The binder covered a broad patch of peptidoglycan-recognition protein SA from Drosophila melanogaster. On this surface, a helix bearing aromatic and other hydrophobic side chains lay among loops that offered charged groups, more rings and backbone atoms available for hydrogen bonds.

Target sequence: GKSRQRSPANCPTIKLKRQWGGKPSLGLHYQVRPIRYVVIHHTVTGECSGLLKCAEILQNMQAYHQNELDFNDISYNFLIGNDGIVYEGTGWGLRGAHTYGYNAIGTGIAFIGNFVDKLPSDAALQAAKDLLACGVQQGELSEDYALIAGSQVISTQSPGLTLYNEIQEWPHWLSNP

Starting minibinder, 63 residues: MRPEAIREFISALQAAAESFPQGSSRPLESMSPEGRELFEQWRAFRRELGRSYDVEDFVAALQ

Folding the sequences together gives this model.
């Protein structure tokens, strides 16, 4: 159904697209809920802490994705700053452009930064876990969703080796998707 | 179109999305001529059929 229970006990605050100065999607492509995959990425940008710096990165990234790559929107469903703030990308229930073969059936979550040689902050890691638990609680993600890394299914280093090693210890990790 | 060119196009598009803003996207420029033709066809596909169709729909239509 279209009605959602909106009483999240531990859902993170999400900065909406208008709050970071994002433009509307150029077109909407809905998914069928609940979503059964979560795909973790990094953005391979500089890190950011605080709305001002994160918004700058997100606005520039969205413009590049929309204008140069002909995507509808910023490619990820959500992005997480190194201060633990969650930013709305395409949001729940819409196809992103983050992972070929998984955009229709997966939620793409990107940590803002390059995590080949270091982890995101503890705040960012916790925000991702909170977002996933919230997604299950609200029916956006299935209770048995599979957690995967982009590098498992497409030719990429994302989310970076250090972050990859971290998330394979998380609940729901699927080692052979 | 050869399957290798399709895989090249998909990989290049993904790499381009990931390389911003660190060094401008060269993956699109380093594709073979077949890969670059696919990118042009992708943009035409989107323009003509609408923005409810993504890369996976485009690739499916090639097959």
């Amino acid at each position: 159904g279209k009605s959602r229970q909106r009483s999240p006990a531990n859902c993170p605050t999400i900065k909406l697209k208008r709050q970071w100065g994002g433009k509307p999607s150029l077109g909407l492509h809905y998914q069928v809920r609940p979503i059964r995959y979560v795909v973790i990425h990094h953005t391979v940008t500089g890190e950011c802490s605080g709305l001002l710096k994160c918004a700058e990165i997100l606005q520039n990234m969205q413009a590049y994705h929309q204008n140069e790559l002909d995507f509808n929107d910023i490619s990820y469903n959500f992005l997480i700053g190194n201060d633990g703030i969650v930013y709305e990308g395409t949001g729940w229930g819409l196809r992103g452009a983050h992972t070929y073969g998984y955009n229709a059936i997966g939620t793409g979550i990107a940590f803002i930064g390059n995590f080949v040689d270091k982890l995101p902050s503890d705040a960012a890691l916790q925000a991702a876990k909170d977002l996933l638990a919230c997604g299950v609680q609200q029916g956006e993600l299935s209770e048995d969703y599979a957690l995967i890394a982009g590098s498992q299914v497409i030719s990429t280093q994302s989310p970076g080796l250090t972050l990859y090693n971290e998330i394979q210890e998380w609940p729901h990790w699927l080692s052979n998707p | 179109m050869r399957p290798e060119a399709i895989r090249e196009f998909i990989s290049a598009l993904q790499a381009a999305a990931e390389s911003f803003p660190q060094g401008s996207s060269r993956p699109l420029e380093s594709m073979s001529p077949e890969g670059r033709e696919l990118f042009e066809q992708w943009r035409a596909f989107r323009r003509e059929l609408g923005r409810s169709y993504d890369v996976e729909d485009f690739v499916a239509a090639l097959q």

At the outset, the binder's first helix lay against target Leu69, Phe71 and Tyr100, and the loop after it reached target Tyr64. Its second helix faced target Asp70, while the next loop and third helix met target Arg95 and Tyr100. All structures here were modelled, and every verdict on binding is a prediction from those models, not a measurement. Each round made one or two substitutions in the parent sequence, the best design up to that point.

Round 1 introduced p.Glu56Asn in the third helix, and predicted binding was weaker. The glutamate had rested against target Tyr100 and hydrogen-bonded to the backbone of Gly101. The shorter, neutral asparagine turned instead to target Arg95, Gly96 and Asn103, while binder Leu13 lost its hydrophobic contacts. The new partners apparently did not make up for the old, and Glu56 stayed.

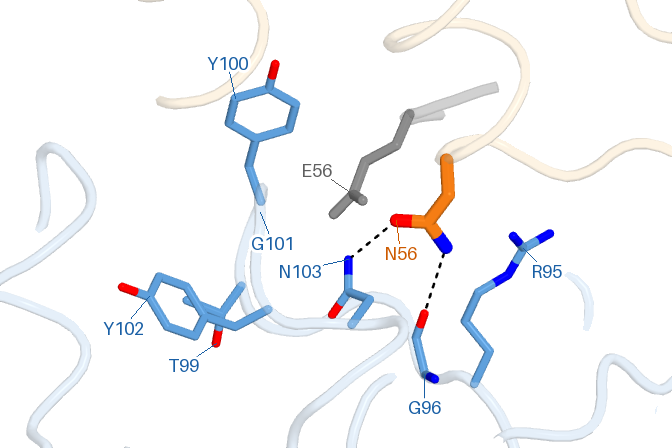
The p.Glu56Asn site, with the old side chain in gray, the new one in orange and target residues, including Arg95, Tyr100 and Asn103, in blue. Here and below, any dashes link polar atoms that lie close in one sampled model; only those that persist from model to model count as bonds in the text.

In round 2, p.Gln14Val in the first helix ranked far lower. Glutamine had reached the backbone of target His98 with a hydrogen bond and leaned against Ile154. Valine is short, cannot make that side-chain bond and is less suited to helices, any of which may have mattered. The variant could not be placed reliably on the target and was dropped.

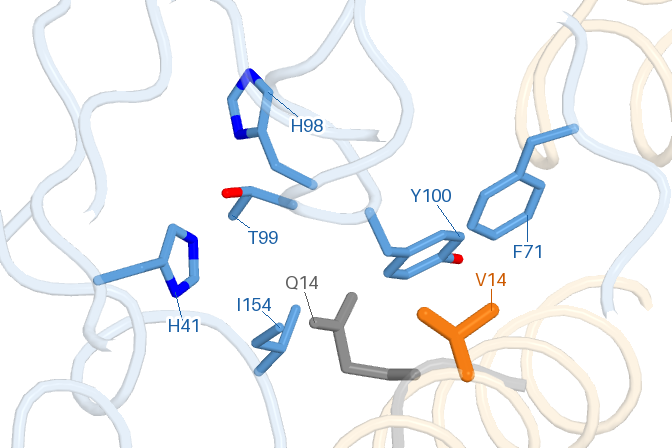
Binder p.Gln14Val with target residues including His98, Tyr100 and Ile154.

Round 3 combined p.Ala16Tyr in the first helix with p.Phe20Leu in the following loop, and predicted binding was greatly reduced. Binder Ala16 had touched target Leu69, and binder Phe20 had lain across target Asn60, Met61 and Tyr64. No trustworthy arrangement emerged for the new complex. A bulky tyrosine may have crowded the interface, but neither substitution could be blamed alone, and both were discarded.

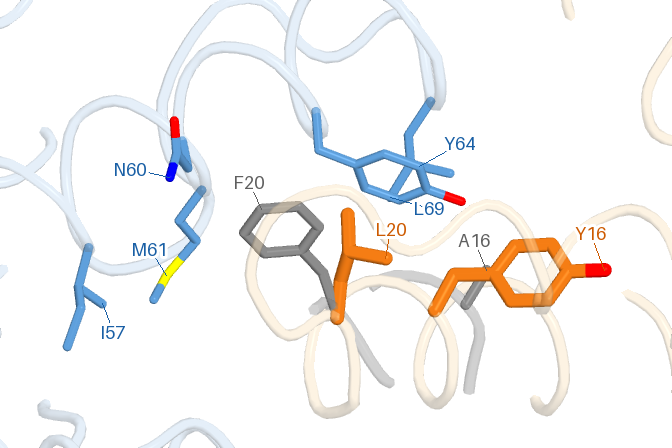
Binder p.Ala16Tyr and p.Phe20Leu beside target Asn60, Met61, Tyr64 and Leu69.

With p.Phe20Gly in round 4, predicted binding was much stronger. The ring's contacts with target Asn60, Met61 and Tyr64 gave way to a faint brush with Tyr64, and binder Pro21 moved from target Thr45 onto that tyrosine. Glycine permits backbone angles that other residues disfavor, so it may have let the loop settle more comfortably against the target helix. This design became the parent sequence.

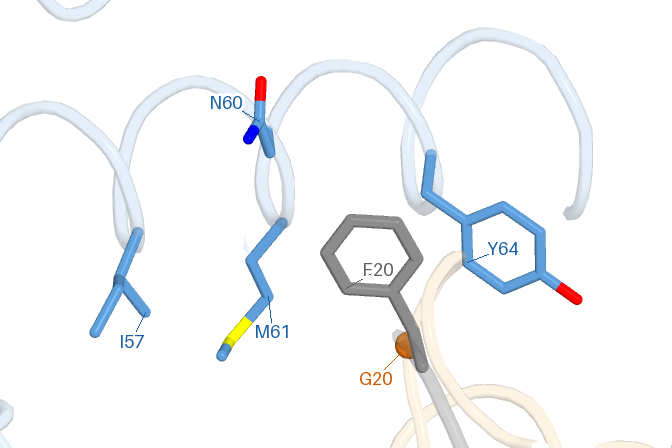
Binder p.Phe20Gly with target Ile57, Asn60, Met61 and Tyr64.

Round 5 tried p.Ser25Asp farther along that loop and left predicted binding essentially unchanged. Neither serine nor aspartate kept a lasting contact with the target, so the added negative charge had no obvious partner. The parent sequence retained serine.

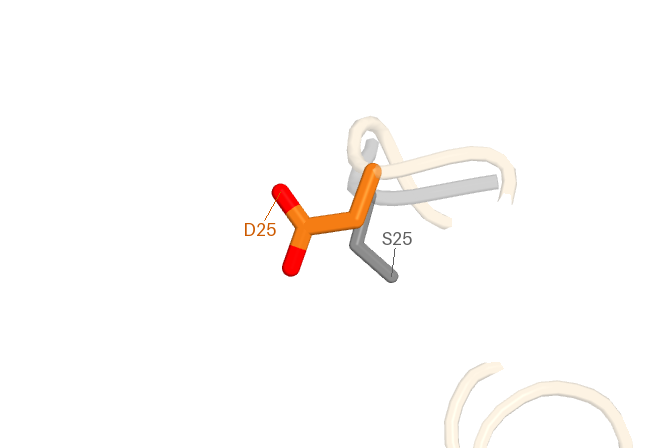
Binder p.Ser25Asp, with no target residue near enough to be drawn.

In round 6, p.Gly20Val came out far behind in the prediction. Where glycine had only grazed target Tyr64, valine pressed against both Met61 and Tyr64, and binder Pro21 shifted from target Tyr64 back to Thr45. Binder Ala17 also lost touch with target Phe71. Valine branches close to the backbone and may have forced a less favorable loop shape despite its added contacts. Glycine was kept.

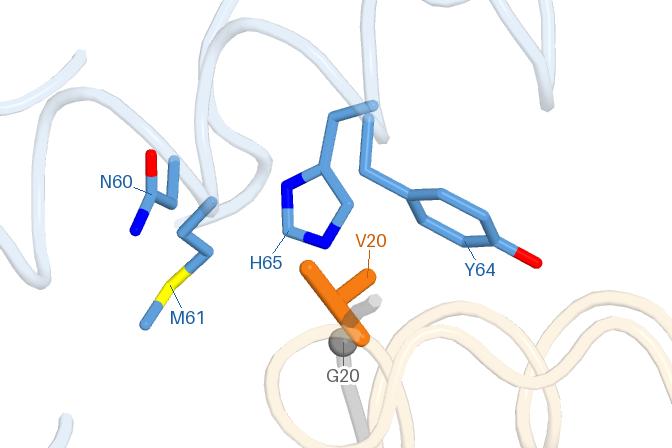
Binder p.Gly20Val among target Asn60, Met61, Tyr64 and His65.

Round 7 paired p.Ile10Val in the first helix with p.Trp42Arg in the second, and the design ranked far lower. The shorter valine lost isoleucine's hold on target Tyr100. Arginine formed a salt bridge with target Asp70 but lacked tryptophan's hydrogen bond to the backbone of Leu69. The whole binder also sat differently, and the effects of the two substitutions could not be separated. Neither was retained.

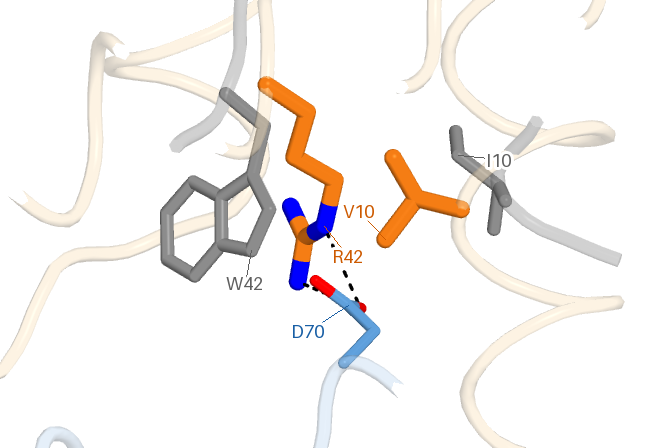
Binder p.Trp42Arg and p.Ile10Val with target Asp70, the old binder overlaid on the new pose.

The substitution in round 8, p.Pro21Gly, was predicted to strengthen binding. Proline had rested on target Tyr64, which glycine scarcely reached, but binder Ala16 now met that ring. Binder Arg51 also gained a hydrogen bond to the backbone of target Leu26. Replacing a rigid loop residue plausibly let the end of the first helix fit more closely. The parent sequence now carried glycine at both 20 and 21.

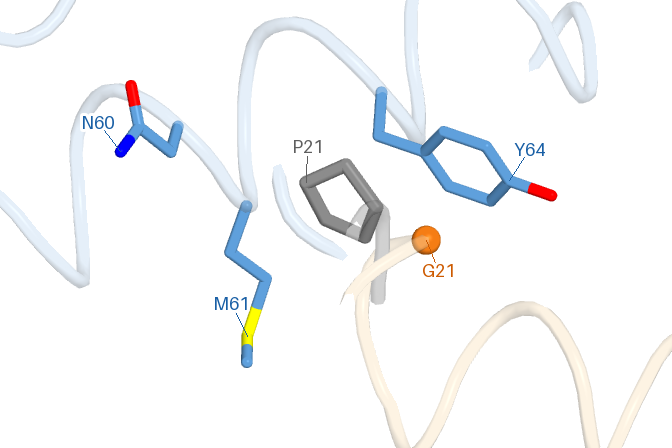
Binder p.Pro21Gly beside target Asn60, Met61 and Tyr64.

Round 9 added a methyl group with p.Gly21Ala, and predicted binding was much weaker. Alanine made firmer contact with target Tyr64, but binder Ala16 lost that ring and binder Trp42 lost target Phe71. Even a small side chain here seemed to disturb the fit elsewhere, so Gly21 remained.

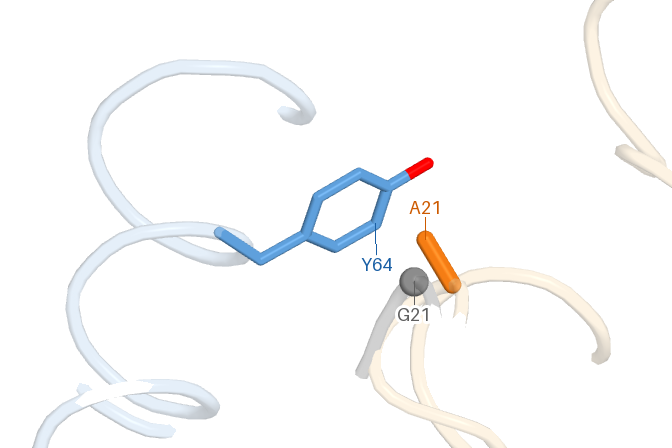
Binder p.Gly21Ala next to target Tyr64.

In round 10, p.Val55Leu in the third helix reduced predicted binding and was set aside. Both side chains lay against target Tyr100. Elsewhere, new hydrogen bonds appeared, while the salt bridge from binder Arg43 to target Asp70 and the bond from binder Arg51 to target Leu26 disappeared. These mixed changes did not clearly explain the result.

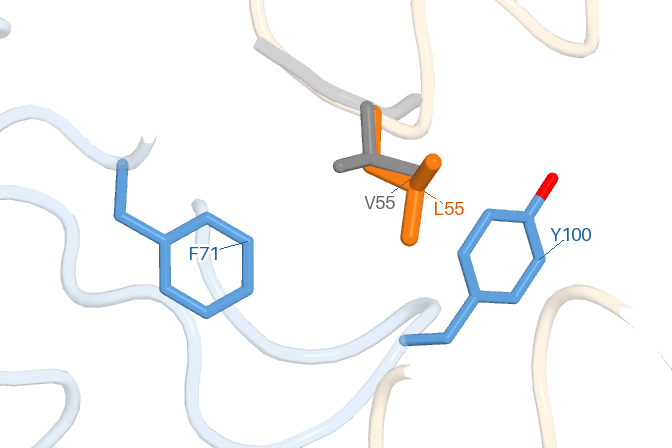
Binder p.Val55Leu with target Phe71 and Tyr100.

Round 11 made p.Arg43Lys and p.Leu49Lys in the second helix, and the design came out slightly ahead in the prediction. Arginine's salt bridge to target Asp70 became a glancing contact with lysine, and binder position 49 had no persistent target partner before or after. The contacts offered no explanation for the small gain, which could not be assigned to either substitution. Both entered the parent sequence.

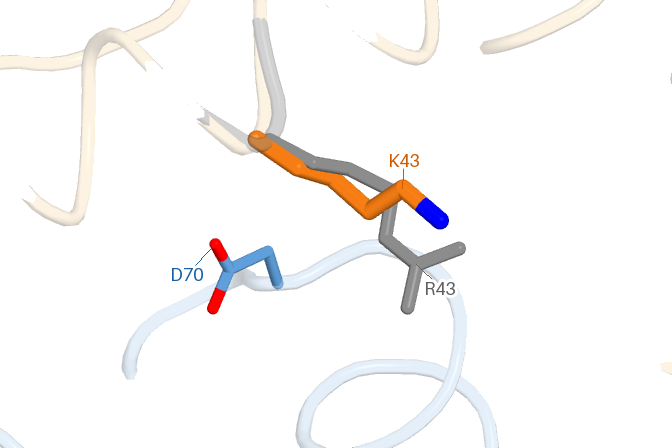
Binder p.Arg43Lys beside target Asp70.

Predicted binding was about the same after round 12, which placed p.Ser11Thr in the first helix. Threonine, with its extra methyl group, made fuller contact with target Ser155, and the backbones of binder Ser19 and target Thr43 formed a hydrogen bond. The additions brought no clear advantage, and serine stayed.

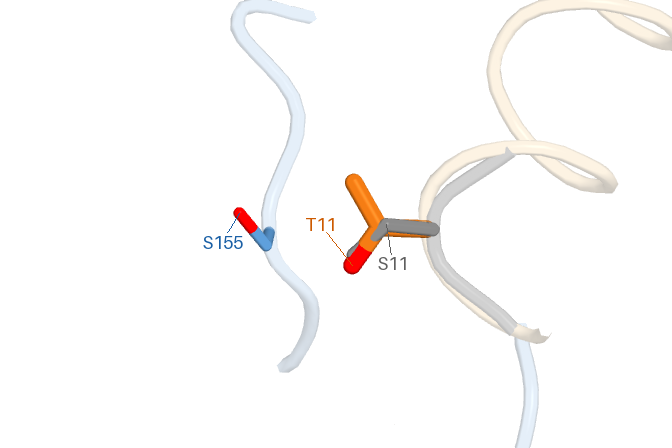
Binder p.Ser11Thr next to target Ser155.

Round 13 restored the original ring with p.Gly20Phe and ranked lower. Phenylalanine spread over target Thr45, Asn60, Met61 and Tyr64, in a region glycine had only skimmed, but binder Ala16 lost target Tyr64. As with valine, more contact at position 20 appeared to come at the expense of the neighboring helix. The parent sequence kept glycine.

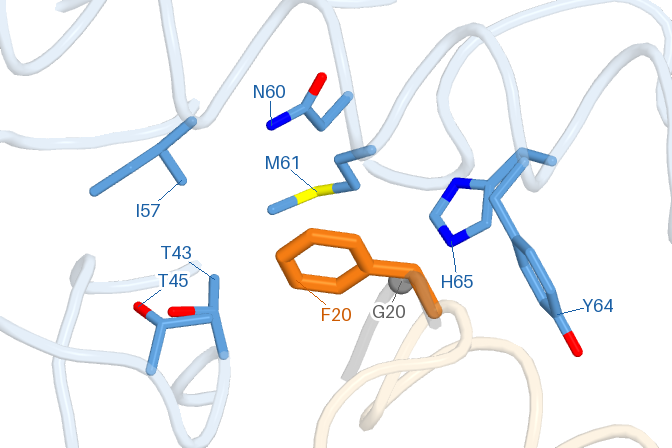
Binder p.Gly20Phe among target residues including Thr45, Asn60, Met61 and Tyr64.

In round 14, p.Met1Val made no appreciable difference to predicted binding. Neither residue at the binder's amino terminus engaged the target steadily. Binder Arg51 picked up contacts with target Asp70 and Asn72 without evident benefit, and the substitution was not adopted.

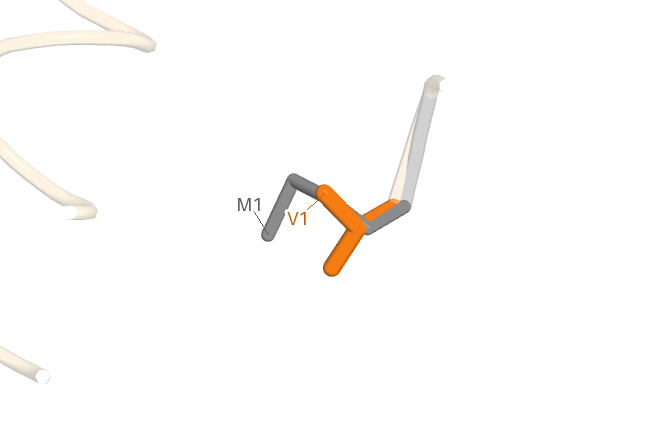
Binder p.Met1Val, with no target residue close enough to appear.

Round 15 brought p.Asp54Gln to the loop before the third helix, and predicted binding was greatly reduced. Aspartate had formed a salt bridge with target Arg95. Neutral glutamine still touched that arginine and hydrogen-bonded to the backbone of target Gly96, but could not pair with the positive charge. That loss was a likely cause, although contacts also shifted elsewhere. Asp54 was retained.

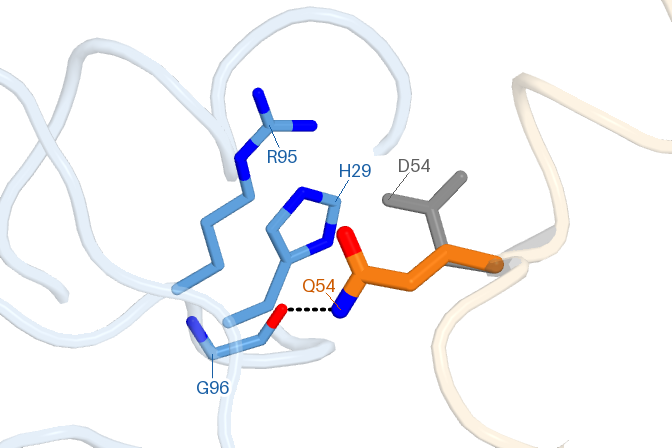
Binder p.Asp54Gln with target His29, Arg95 and Gly96.

Round 16 tested the reversal p.Gly21Pro, which was predicted to weaken binding. Proline replaced glycine's light touch with firmer contacts on target Asn60 and Tyr64, while binder Ala16 lost target Tyr64 and binder Phe39 lost target Leu69. Proline and alanine had now both trailed glycine, suggesting that this position needed backbone freedom or clearance around the tyrosine. Glycine stayed.

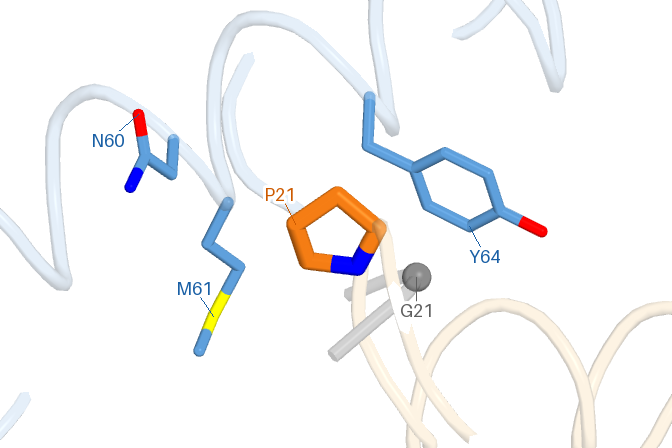
Binder p.Gly21Pro beside target Asn60, Met61 and Tyr64.

In round 17, p.Leu13Ile in the first helix and p.Gln22Asn in the following loop together ranked lower. Leucine had touched target Leu69 and Phe71, whereas the differently branched isoleucine reached only Phe71. Glutamine had lain against target Thr45 and hydrogen-bonded to the backbone of Ile57, whereas the shorter asparagine merely brushed Thr45. Either loss of reach could have contributed, and neither substitution was kept.

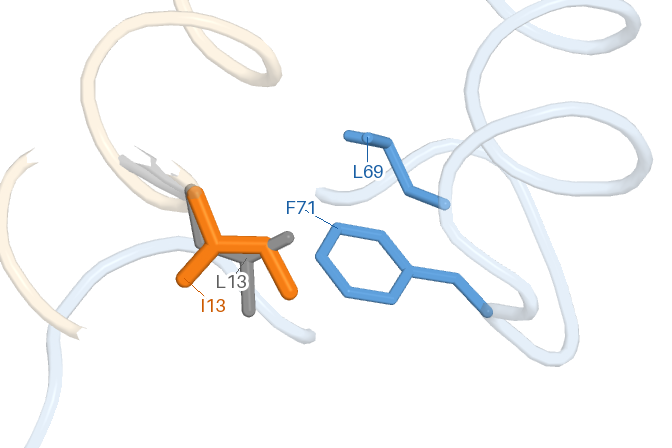
Binder p.Leu13Ile with target Leu69 and Phe71.

Round 18 combined p.Arg2Ser with p.Gln22Asp, and predicted binding was weaker. Binder position 2, near the amino terminus, had no stable target contact in either form. Aspartate lost glutamine's bond to target Ile57 and only grazed Val44 and Thr45. This again hinted that length mattered at binder position 22, though that position was never changed alone. The parent sequence stood.

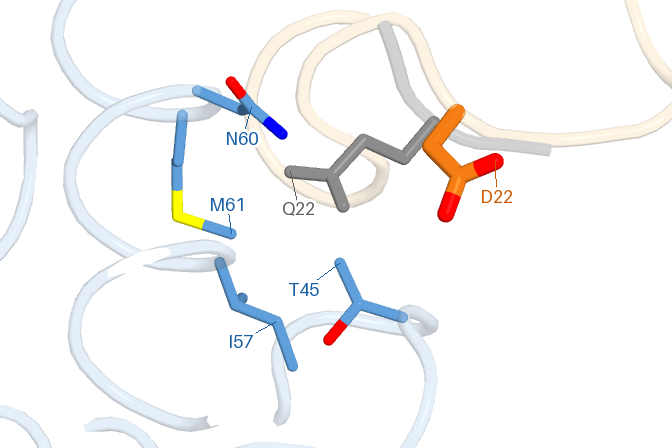
Binder p.Gln22Asp with target Thr45, Ile57, Asn60 and Met61.

In round 19, the loop substitutions p.Leu28Asp and p.Asp54Gln came out far behind in the prediction and were rejected. Leucine's faint contacts with target Tyr64 and Leu69 vanished with the charged aspartate, and glutamine again gave up the salt bridge to target Arg95. Since p.Asp54Gln alone had already caused a large drop, any extra cost from p.Leu28Asp was uncertain.

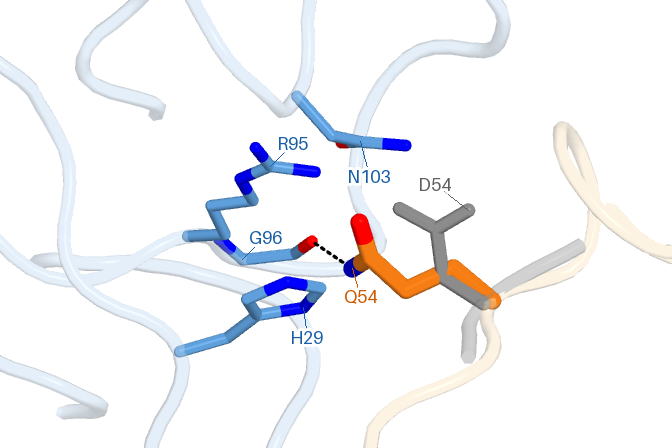
Binder p.Asp54Gln among target His29, Arg95, Gly96 and Asn103.

The best design overall was the one from round 11, carrying p.Phe20Gly, p.Pro21Gly, p.Arg43Lys and p.Leu49Lys. Its predicted binding was much stronger than that of the starting design, and its interface was modelled with confidence.

Final sequence: MRPEAIREFISALQAAAESGGQGSSRPLESMSPEGRELFEQWKAFRREKGRSYDVEDFVAALQ

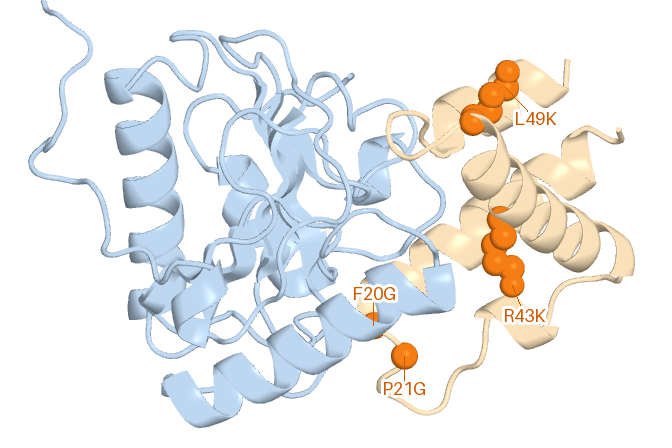
The whole final complex, with the target in pale blue, the binder in pale orange and side chains that differ from the start as orange spheres.

Against this target, the predictions favored a hydrophobic face with polar anchors around it. Binder Leu13, Ala16, Ala17, Phe39 and Trp42 covered the patch formed by target Tyr64, His65, Leu69 and Phe71. Binder Ile10, Val55, Glu56 and Val59 gathered around target Tyr100, where valine was preferred to leucine at 55 and glutamate to asparagine at 56. The best-supported anchors were a negative charge at binder position 54, facing target Arg95, and glutamine at 14, beside target Ile154. A long polar side chain at binder position 22 probably helped too. Binder Glu18, Arg46, Arg51 and Ser52 supplied further hydrogen bonds but were never varied, while the substitutions tried at 1, 11 and 25 mattered little.

The predictions argued against neutralizing binder Asp54 or shortening the polar side chains that reached the target's backbone. They also disfavored every alternative to glycine tried at binder positions 20 and 21, even those that touched more of the target. Beside target Tyr64, they favored a small, flexible loop segment, apparently because it left the first helix free to lie close.